# Reshaping a minibinder against PurS

The target was PurS, a subunit of bacterial phosphoribosylformylglycinamidine synthase.

Target sequence: MMKKYRADIVVTLKNGVRDPQGAAIDTVLKRTGMEESAEVHVGKYFNLVISGENEESAKQKLDKICEDVLSNPILESYKVERFTEV

Starting 64-residue minibinder: MLKYKVYLEEAGGKLFILVDVYDEDEEEPISSFFVYPNKPLSAKDKEDVKLAKRIAKLLQKGFN

In silico complex, binder last:
């Protein structure tokens, strides 16, 4: 019997990778009232549902998708912030 | 013209500042990303919640 799991995944740039979008957003924040630089960065956030026979098999599928599709493992890291049966 | 919706999401005890991007006249977002400062924001830390809310409010204002 297949079960469904909801996952929240964040994908962030590795240390040392330039983030010009984050810098541009920091500029917006400073112009709108942020008194000091927030030094913000930009990442990708995914909310998805995945099926598996059990939690372990669904998590293995999820890790594969994160590595192969959702992130560039040369430049980015991913973290699963939530993984719950729905 | 692109439109933006900025909001907070909690996952794993952490706060994330999310931005949904819409093409004008579309009801579904065409892209989403999140914004984070140099340190993780804890959903249980009152100062982190305040900072997240301030960033979200200012960012939304900047996109409007």
């Amino acid at each position: 019997m297949m079960k469904k799991y909801r996952a929240d995944i964040v994908v962030t740039l590795k240390n040392g990778v330039r983030d010009p979008q984050g810098a541009a957003i920091d500029t917006v924040l400073k112009r709108t009232g942020m008194e000091e630089s927030a030094e913000v960065h930009v990442g990708k956030y995914f909310n998805l549902v995945i099926s598996g026979e059990n939690e372990e098999s669904a998590k293995q599928k999820l890790d594969k998708i994160c590595e192969d599709v959702l992130s560039n493992p040369i430049l980015e890291s991913y973290k699963v912030e939530r993984f719950t049966e729905v | 013209m692109l439109k933006y919706k900025v909001y907070l999401e909690e996952a794993g005890g952490k706060l994330f500042i999310l931005v949904d991007v819409y093409d004008e006249d579309e009801e579904e977002p065409i892209s989403s990303f999140f914004v984070y400062p140099n340190k993780p924001l804890s959903a249980k830390d009152k100062e982190d919640v305040k900072l997240a809310k301030r960033i979200a409010k200012l960012l939304q204002k900047g996109f409007n």

The site spanned the target's sheet and a neighboring helix. The binder's third strand paired with target His41 and Gly43, its first two strands lay near target Asp8, Tyr45 and Glu81, and its helix covered target Ile25, Leu29 and Met34. All structures and outcomes here were computed, not measured.

Each candidate was compared with the baseline, the best design up to that point.

## The paired strand

The first candidate combined p.Phe33Tyr, p.Phe34Val and p.Asn38Asp. Binder Phe33 had touched target Ile25 and Val42, Phe34 had covered the target's sheet around Val10 and Tyr45, and Asn38 had hydrogen-bonded to target Glu39 and His41.

Introducing these replacements gave an improvement in predicted binding, and a new baseline. Binder Tyr33 still touched target Val42, Val34 kept the backbone bond to target Gly43, and Asp38 held target His41 despite the like charge of Glu39. Binder Tyr36 gained a hydrogen bond to target Leu13's backbone, so the strand may have seated better.

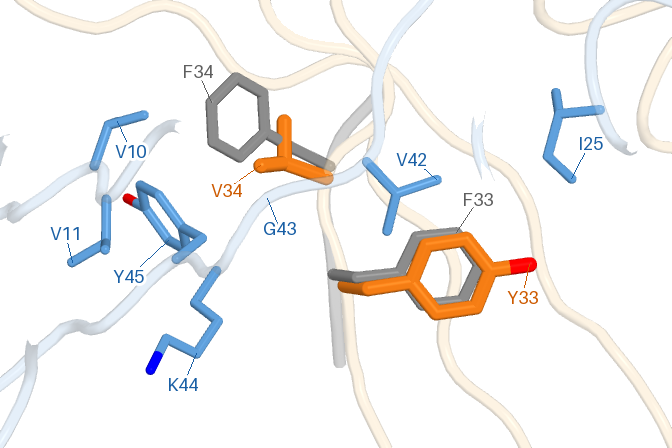
Replacements p.Phe34Val and p.Phe33Tyr, with old side chains gray, new ones orange, and target residues including Val10, Val42 and Tyr45 blue. Dashes in these pictures mark polar contacts in a single prediction; the text counts only contacts that most of the models share.

## Around target Glu81 and Tyr45

Next came p.Lys14Arg and p.Asp23Glu. Binder Lys14 had formed a salt bridge with target Glu81 near target Lys79, while Asp23 had no lasting contact.

The predicted effect was stronger binding, and both replacements were kept. Neither new side chain held the target steadily. Binder Phe16 gained target Thr12, but it and Gly12 lost target Glu81, so the contacts did not readily explain the gain.

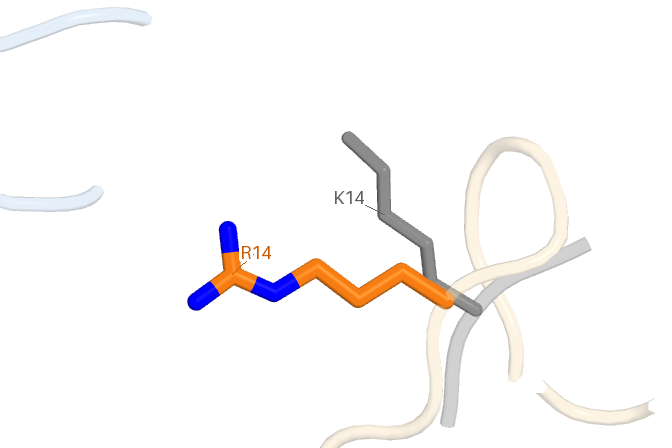
Replacement p.Lys14Arg, with the old binder laid onto the new pose and no target residue near enough to draw.

The third candidate carried p.Glu9Arg and p.Phe63Leu. Binder Glu9, on the first strand, had faced the like charge of target Glu81; Phe63, on the helix, had no steady partner.

The binder bearing this pair was predicted to engage the target more tightly than the baseline, and replaced it. Arg9 formed salt bridges with target Asp8 and Glu81 and a hydrogen bond with target Tyr45, while Leu63 made no regular contact. Complementing the acidic patch plausibly helped, though neither replacement was tested alone.

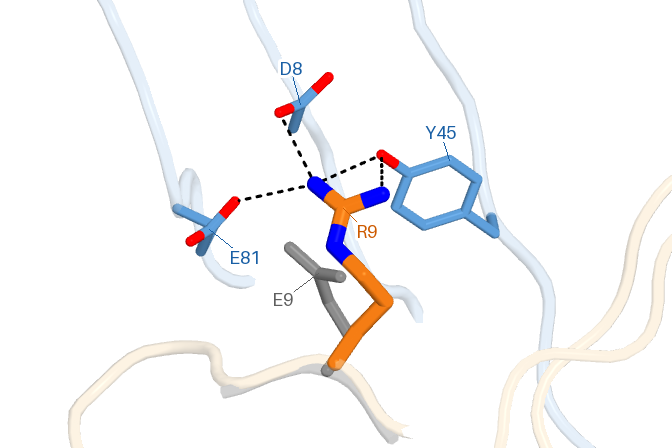
Replacement p.Glu9Arg with target Asp8, Tyr45 and Glu81.

Then p.Arg14Lys was paired with p.Glu27Lys, in a loop. Neither old residue had touched the target consistently.

Put simply, the pair made the modelled binder stick less tightly, and was dropped. Lys14 regained its salt bridge to target Glu81, but binder Arg9 lost its bridges to target Asp8 and Glu81. The positive side chains may have competed for the same patch.

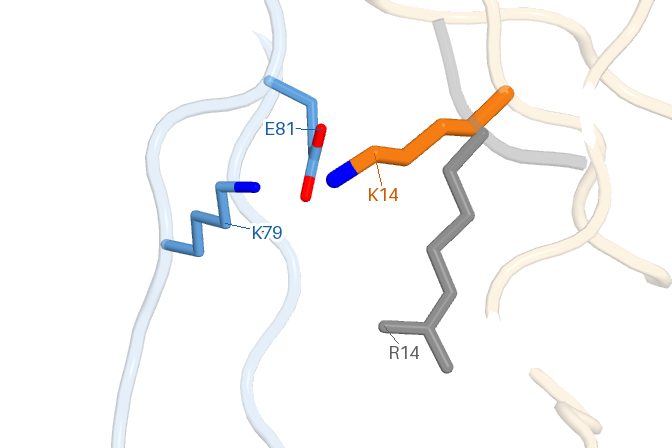
Replacement p.Arg14Lys with target Lys79 and Glu81, the old binder laid onto the new pose.

The fifth candidate joined p.Arg9Glu, p.Arg14Lys, p.Val34Met and p.Gln60Glu. Binder Arg9 had bridged the acidic patch, and Val34 had rested on target Val10, Gly43 and Tyr45. Arg14 and Gln60 had lacked steady partners.

With these replacements, predicted binding improved, and all were carried forward. Binder Met34 additionally reached target Lys44, Glu9 lay against target Tyr45, and Lys14 bridged to target Glu81. Binder Glu10, Ala11 and Gly12 picked up target Arg82, Asp8 and Glu81, respectively. Lysine at position 14 had now appeared in both a loss and a gain, suggesting that its value depended on its neighbors.

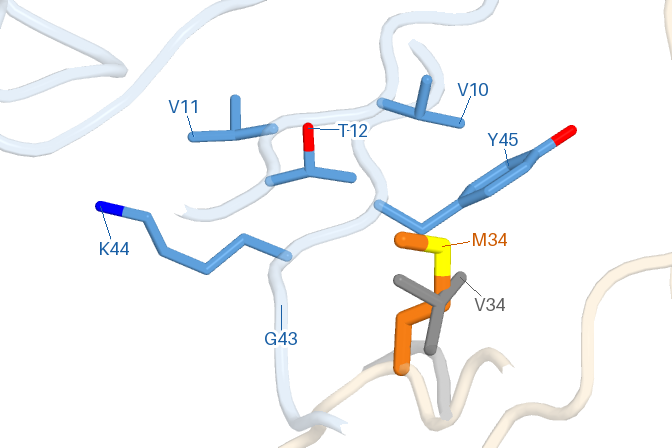
Replacement p.Val34Met with target residues including Val10, Gly43, Lys44 and Tyr45.

## The face of the sheet

The next replacements were p.Phe16His and p.Tyr33Pro. Binder Phe16 had pressed against target Val10, Tyr45 and Glu81, and Tyr33 against target Ile25 and Val42.

This variant's predicted affinity was far lower than the baseline's. His16 hydrogen-bonded to target Glu81, but binder Lys14 lost its salt bridge there, and Pro33 only grazed the target. Proline lacks a backbone amide hydrogen and suits strands poorly, which may have contributed.

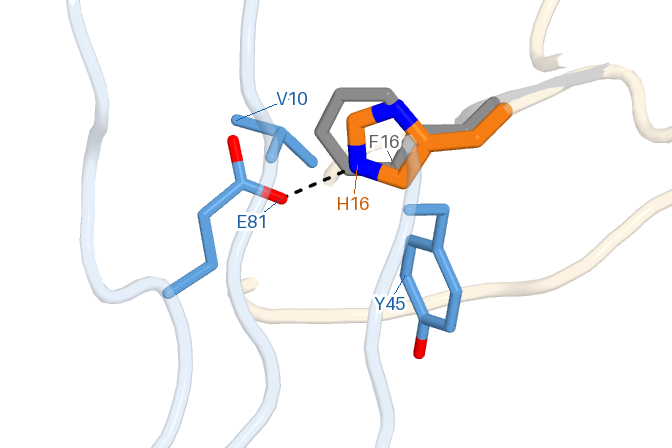
Replacement p.Phe16His with target Val10, Tyr45 and Glu81.

Another candidate combined p.Tyr36Glu and p.Leu59Ala. Binder Tyr36 had lain over target Thr12 and His41 through Gly43 while bonding to target Leu13. Leu59 had covered target Ile25 and Leu29.

Introducing them brought a steep decline in predicted binding. The binder could not be placed reliably, leaving its contacts unknown, though losing nonpolar surface on both strand and helix was a plausible cause.

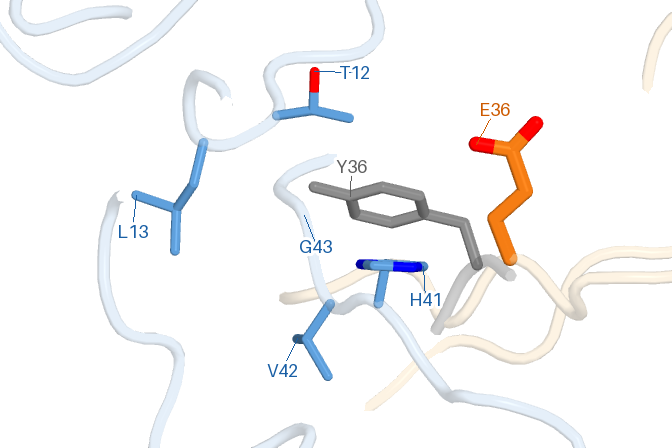
Replacement p.Tyr36Glu with target residues including Thr12, Leu13 and His41.

The eighth candidate carried p.Phe16Glu and p.Tyr36Met, exchanging the rings that had sat over target Val10 and Thr12, respectively.

The expected effect was much weaker binding. No dependable bound arrangement emerged. Glutamate may have been repelled by target Glu81, and methionine lacked tyrosine's ring and hydroxyl.

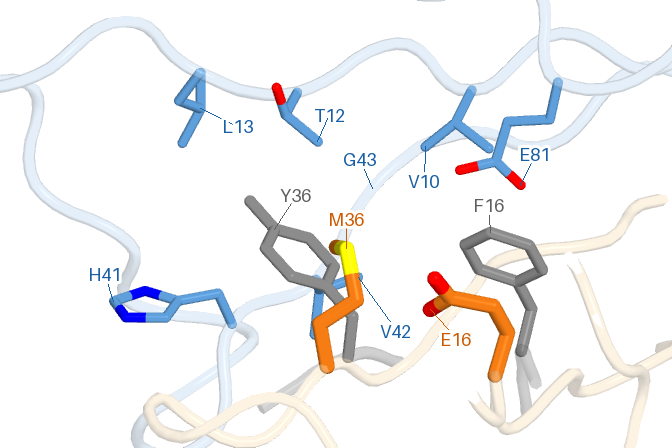
Replacements p.Tyr36Met and p.Phe16Glu with target residues including Val10, Thr12, His41 and Glu81.

Next, p.Ala11Trp, p.Met34Leu, p.Tyr36Ser and p.Lys61Gln came together. Binder Ala11 had touched target Asp8, binder Met34 and Tyr36 had covered the sheet, and Lys61 had met target Thr32.

The binder bearing them was expected to engage the target far less tightly than the baseline. Trp11 added target Tyr45 and Glu81, but neighboring Glu10 and Gly12 lost their hydrogen bonds. Leu34 lost target Lys44 and Tyr45, Ser36 kept only its backbone pairing, and Gln61 merely brushed target Thr32. Added bulk near the turn apparently could not offset thinner packing elsewhere.

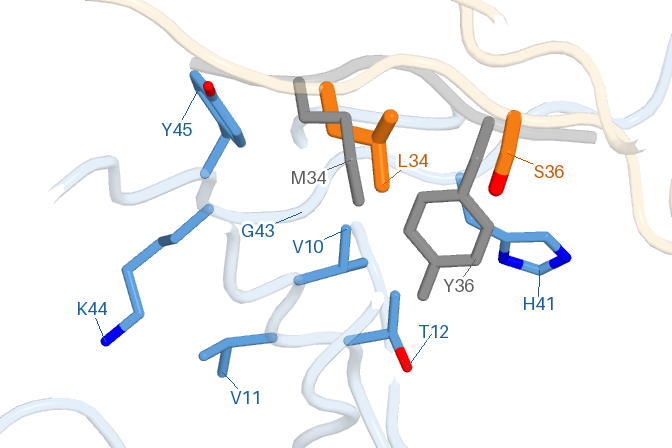
Replacements p.Met34Leu and p.Tyr36Ser with target residues including Val10, His41 and Tyr45.

## The binder's first strand and helix

The tenth candidate paired p.Glu9Asn with p.Ala11Glu. The old residues had leaned on target Tyr45 and Asp8, respectively.

Put simply, this binder was predicted to stick far less tightly. Its position on the target was uncertain, but an acid near target Asp8 and Glu81 could have been repelled.

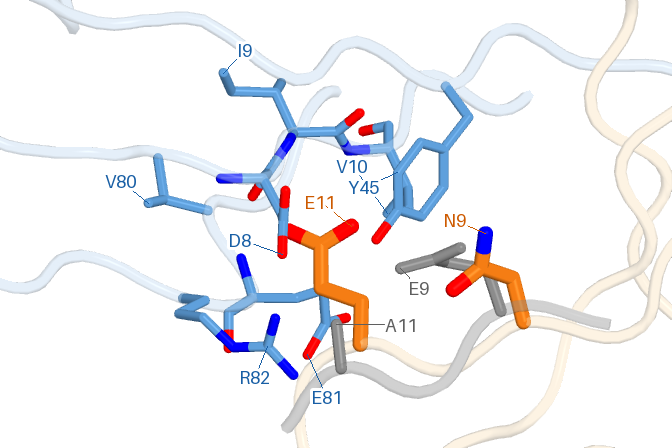
Replacements p.Ala11Glu and p.Glu9Asn laid onto the baseline's pose, near target Asp8, Tyr45 and Glu81.

Then came p.Glu9Asp, p.Met34Asp and p.Leu58Lys. Binder Glu9 and Met34 had shared target Tyr45, and Leu58 had nestled against target Thr32, Gly33 and Met34.

With these replacements, computed binding weakened sharply, and no trustworthy pose remained. Burying charge is costly, which may have counted against both Asp34 and Lys58.

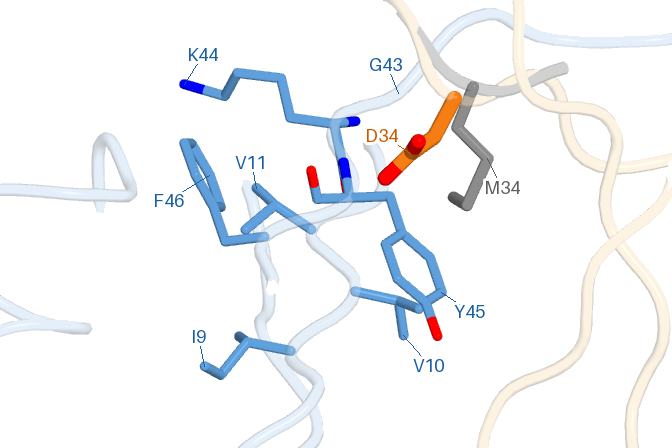
Replacement p.Met34Asp laid onto the baseline's pose, near target Val10, Lys44 and Tyr45.

The twelfth candidate combined p.Glu9Ser and p.Lys61Val, whose predecessors had touched target Tyr45 and Thr32, respectively.

Against the baseline, its modelled affinity was far lower, with no clear placement. Shorter side chains might have fallen short of the target, but those modest contacts hardly explained so large a loss.

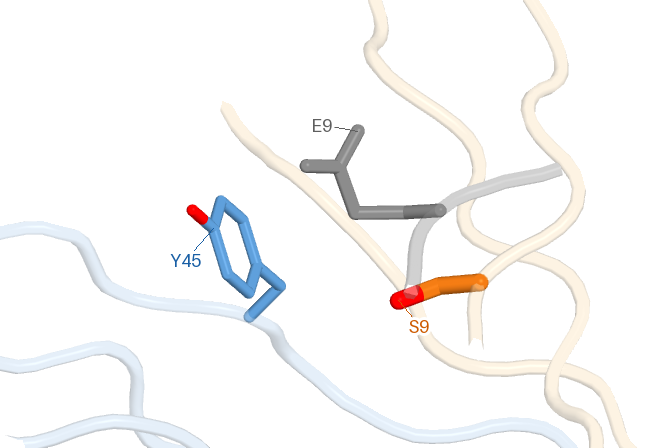
Replacement p.Glu9Ser with target Tyr45.

The following set was p.Glu10Gln, p.Arg54Ile, p.Leu59Ala and p.Leu63Phe. Binder Glu10's backbone had bonded to target Arg82, and Arg54 had held the target loop from Gly33 to Glu35. Leu59 had covered target Ile25 and Leu29, while Leu63 had skimmed target Ile25 and Val28.

Introducing the set produced a large decline in predicted binding and left the pose unresolved. Both candidates containing p.Leu59Ala had fared badly, suggesting a need for bulk there without isolating it.

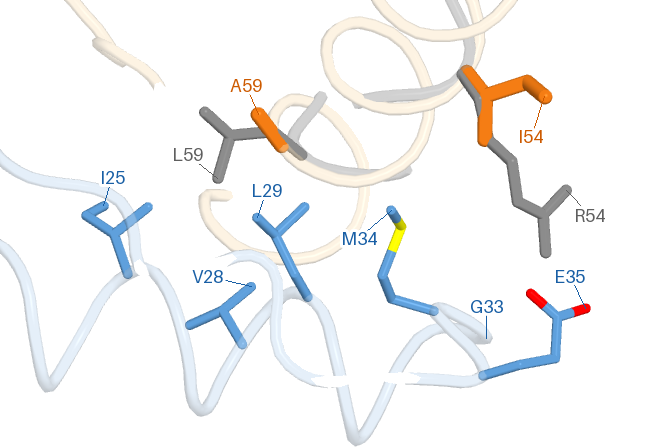
Replacements p.Arg54Ile and p.Leu59Ala laid onto the baseline's pose, near target Ile25, Leu29 and Glu35.

## From target His41 to Thr32

The fourteenth candidate carried p.Tyr36Trp and p.Asp38His. Binder Tyr36 had bonded to target Leu13's backbone, and Asp38 to target His41.

The predicted effect was far weaker binding. Trp36 still touched target Thr12 and His41 but lost Leu13, Val42 and Gly43, and His38 made only glancing contact. An aromatic ring alone may not have sufficed at position 36.

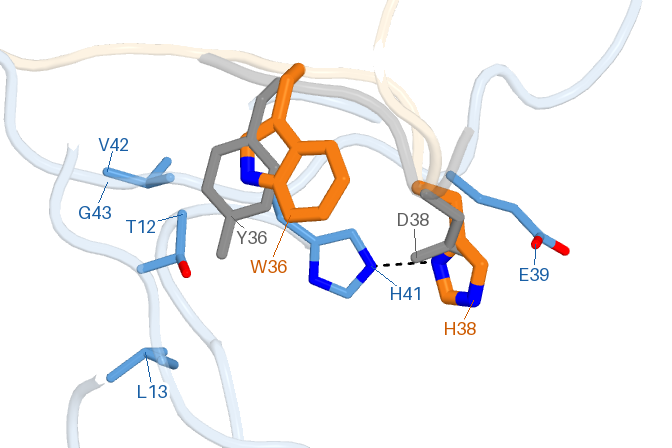
Replacements p.Tyr36Trp and p.Asp38His with target residues including Thr12, Leu13, Glu39 and His41.

On the binder's helix, p.Arg54His, p.Ile55Leu and p.Leu58Gln changed residues that had all touched target Met34.

The binder bearing them was predicted to engage the target much less tightly than the baseline. Gln58 hydrogen-bonded to target Thr32, but His54 lost the bonds to target Gly33 and Glu35, and Leu55 lost target Leu29. This patch probably favored arginine's reach and charge alongside closely fitting nonpolar groups.

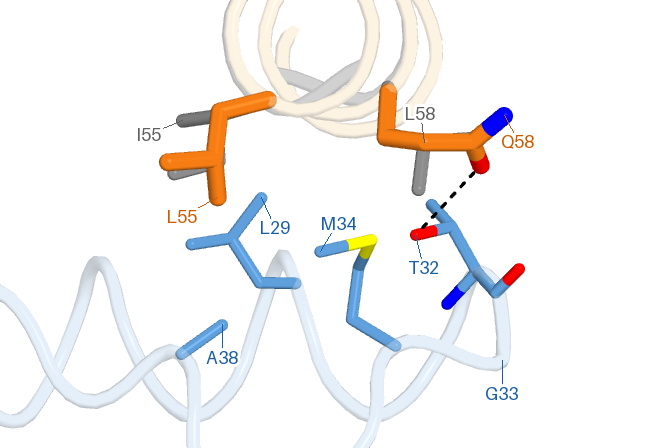
Replacements p.Leu58Gln and p.Ile55Leu with target residues including Leu29, Thr32 and Met34.

## Beside target Asp8 and Arg82

Another candidate joined p.Glu10Lys, p.Ala11Gly and p.Leu63Val. Binder Glu10 had bonded through its backbone to target Arg82, Ala11 had touched target Asp8, and Leu63 had just reached the target's helix.

Put simply, the modelled binder stuck much less tightly, and its placement was unreliable. Lysine may have been repelled by target Arg82, or glycine may have loosened the strand.

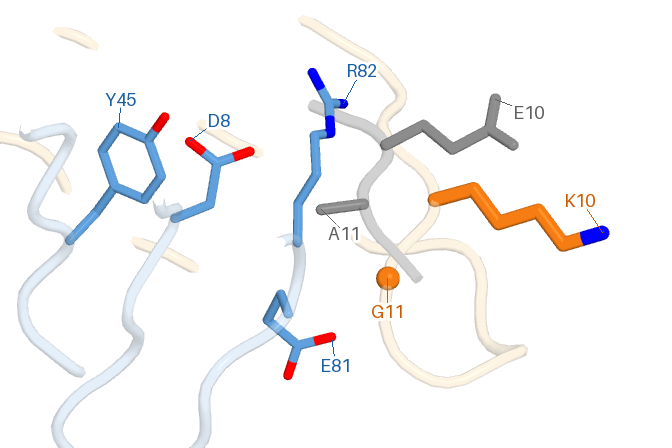
Replacements p.Ala11Gly and p.Glu10Lys with target Asp8, Tyr45, Glu81 and Arg82.

## The whole interface

The fifth candidate was the best overall, with a confidently modelled interface and far better predicted binding than the start. Its net replacements were p.Asp23Glu, p.Phe33Tyr, p.Phe34Met, p.Asn38Asp, p.Gln60Glu and p.Phe63Leu.

Final sequence: MLKYKVYLEEAGGKLFILVDVYEEDEEEPISSYMVYPDKPLSAKDKEDVKLAKRIAKLLEKGLN

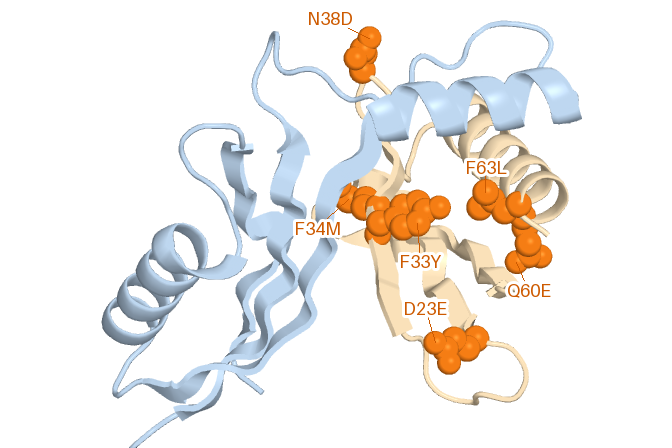
The final complex, with the target pale blue, the binder pale orange, and side chains differing from the start as orange spheres.

Because replacements always came in groups, preferences at single positions remained inferences. The predictions favored a binder strand paired with target His41 and Gly43, carrying tyrosine at 33, flexible nonpolar methionine at 34, and tyrosine at 36 to pack and reach target Leu13. Alongside it, they favored binder Phe16 over target Val10 and Tyr45, a small Ala11, and a positive charge at either 9 or 14 for target Glu81, with Glu9 and Lys14 in the best design. On the binder's helix, they favored Arg54 for target Glu35 and nonpolar Ile55, Leu58 and Leu59 across target Ile25, Leu29 and Met34.

They disfavored combinations that put proline in the paired strand, placed acids at binder positions 11, 16, 34 or 36, replaced Tyr36, or made the helix's nonpolar face smaller or more polar.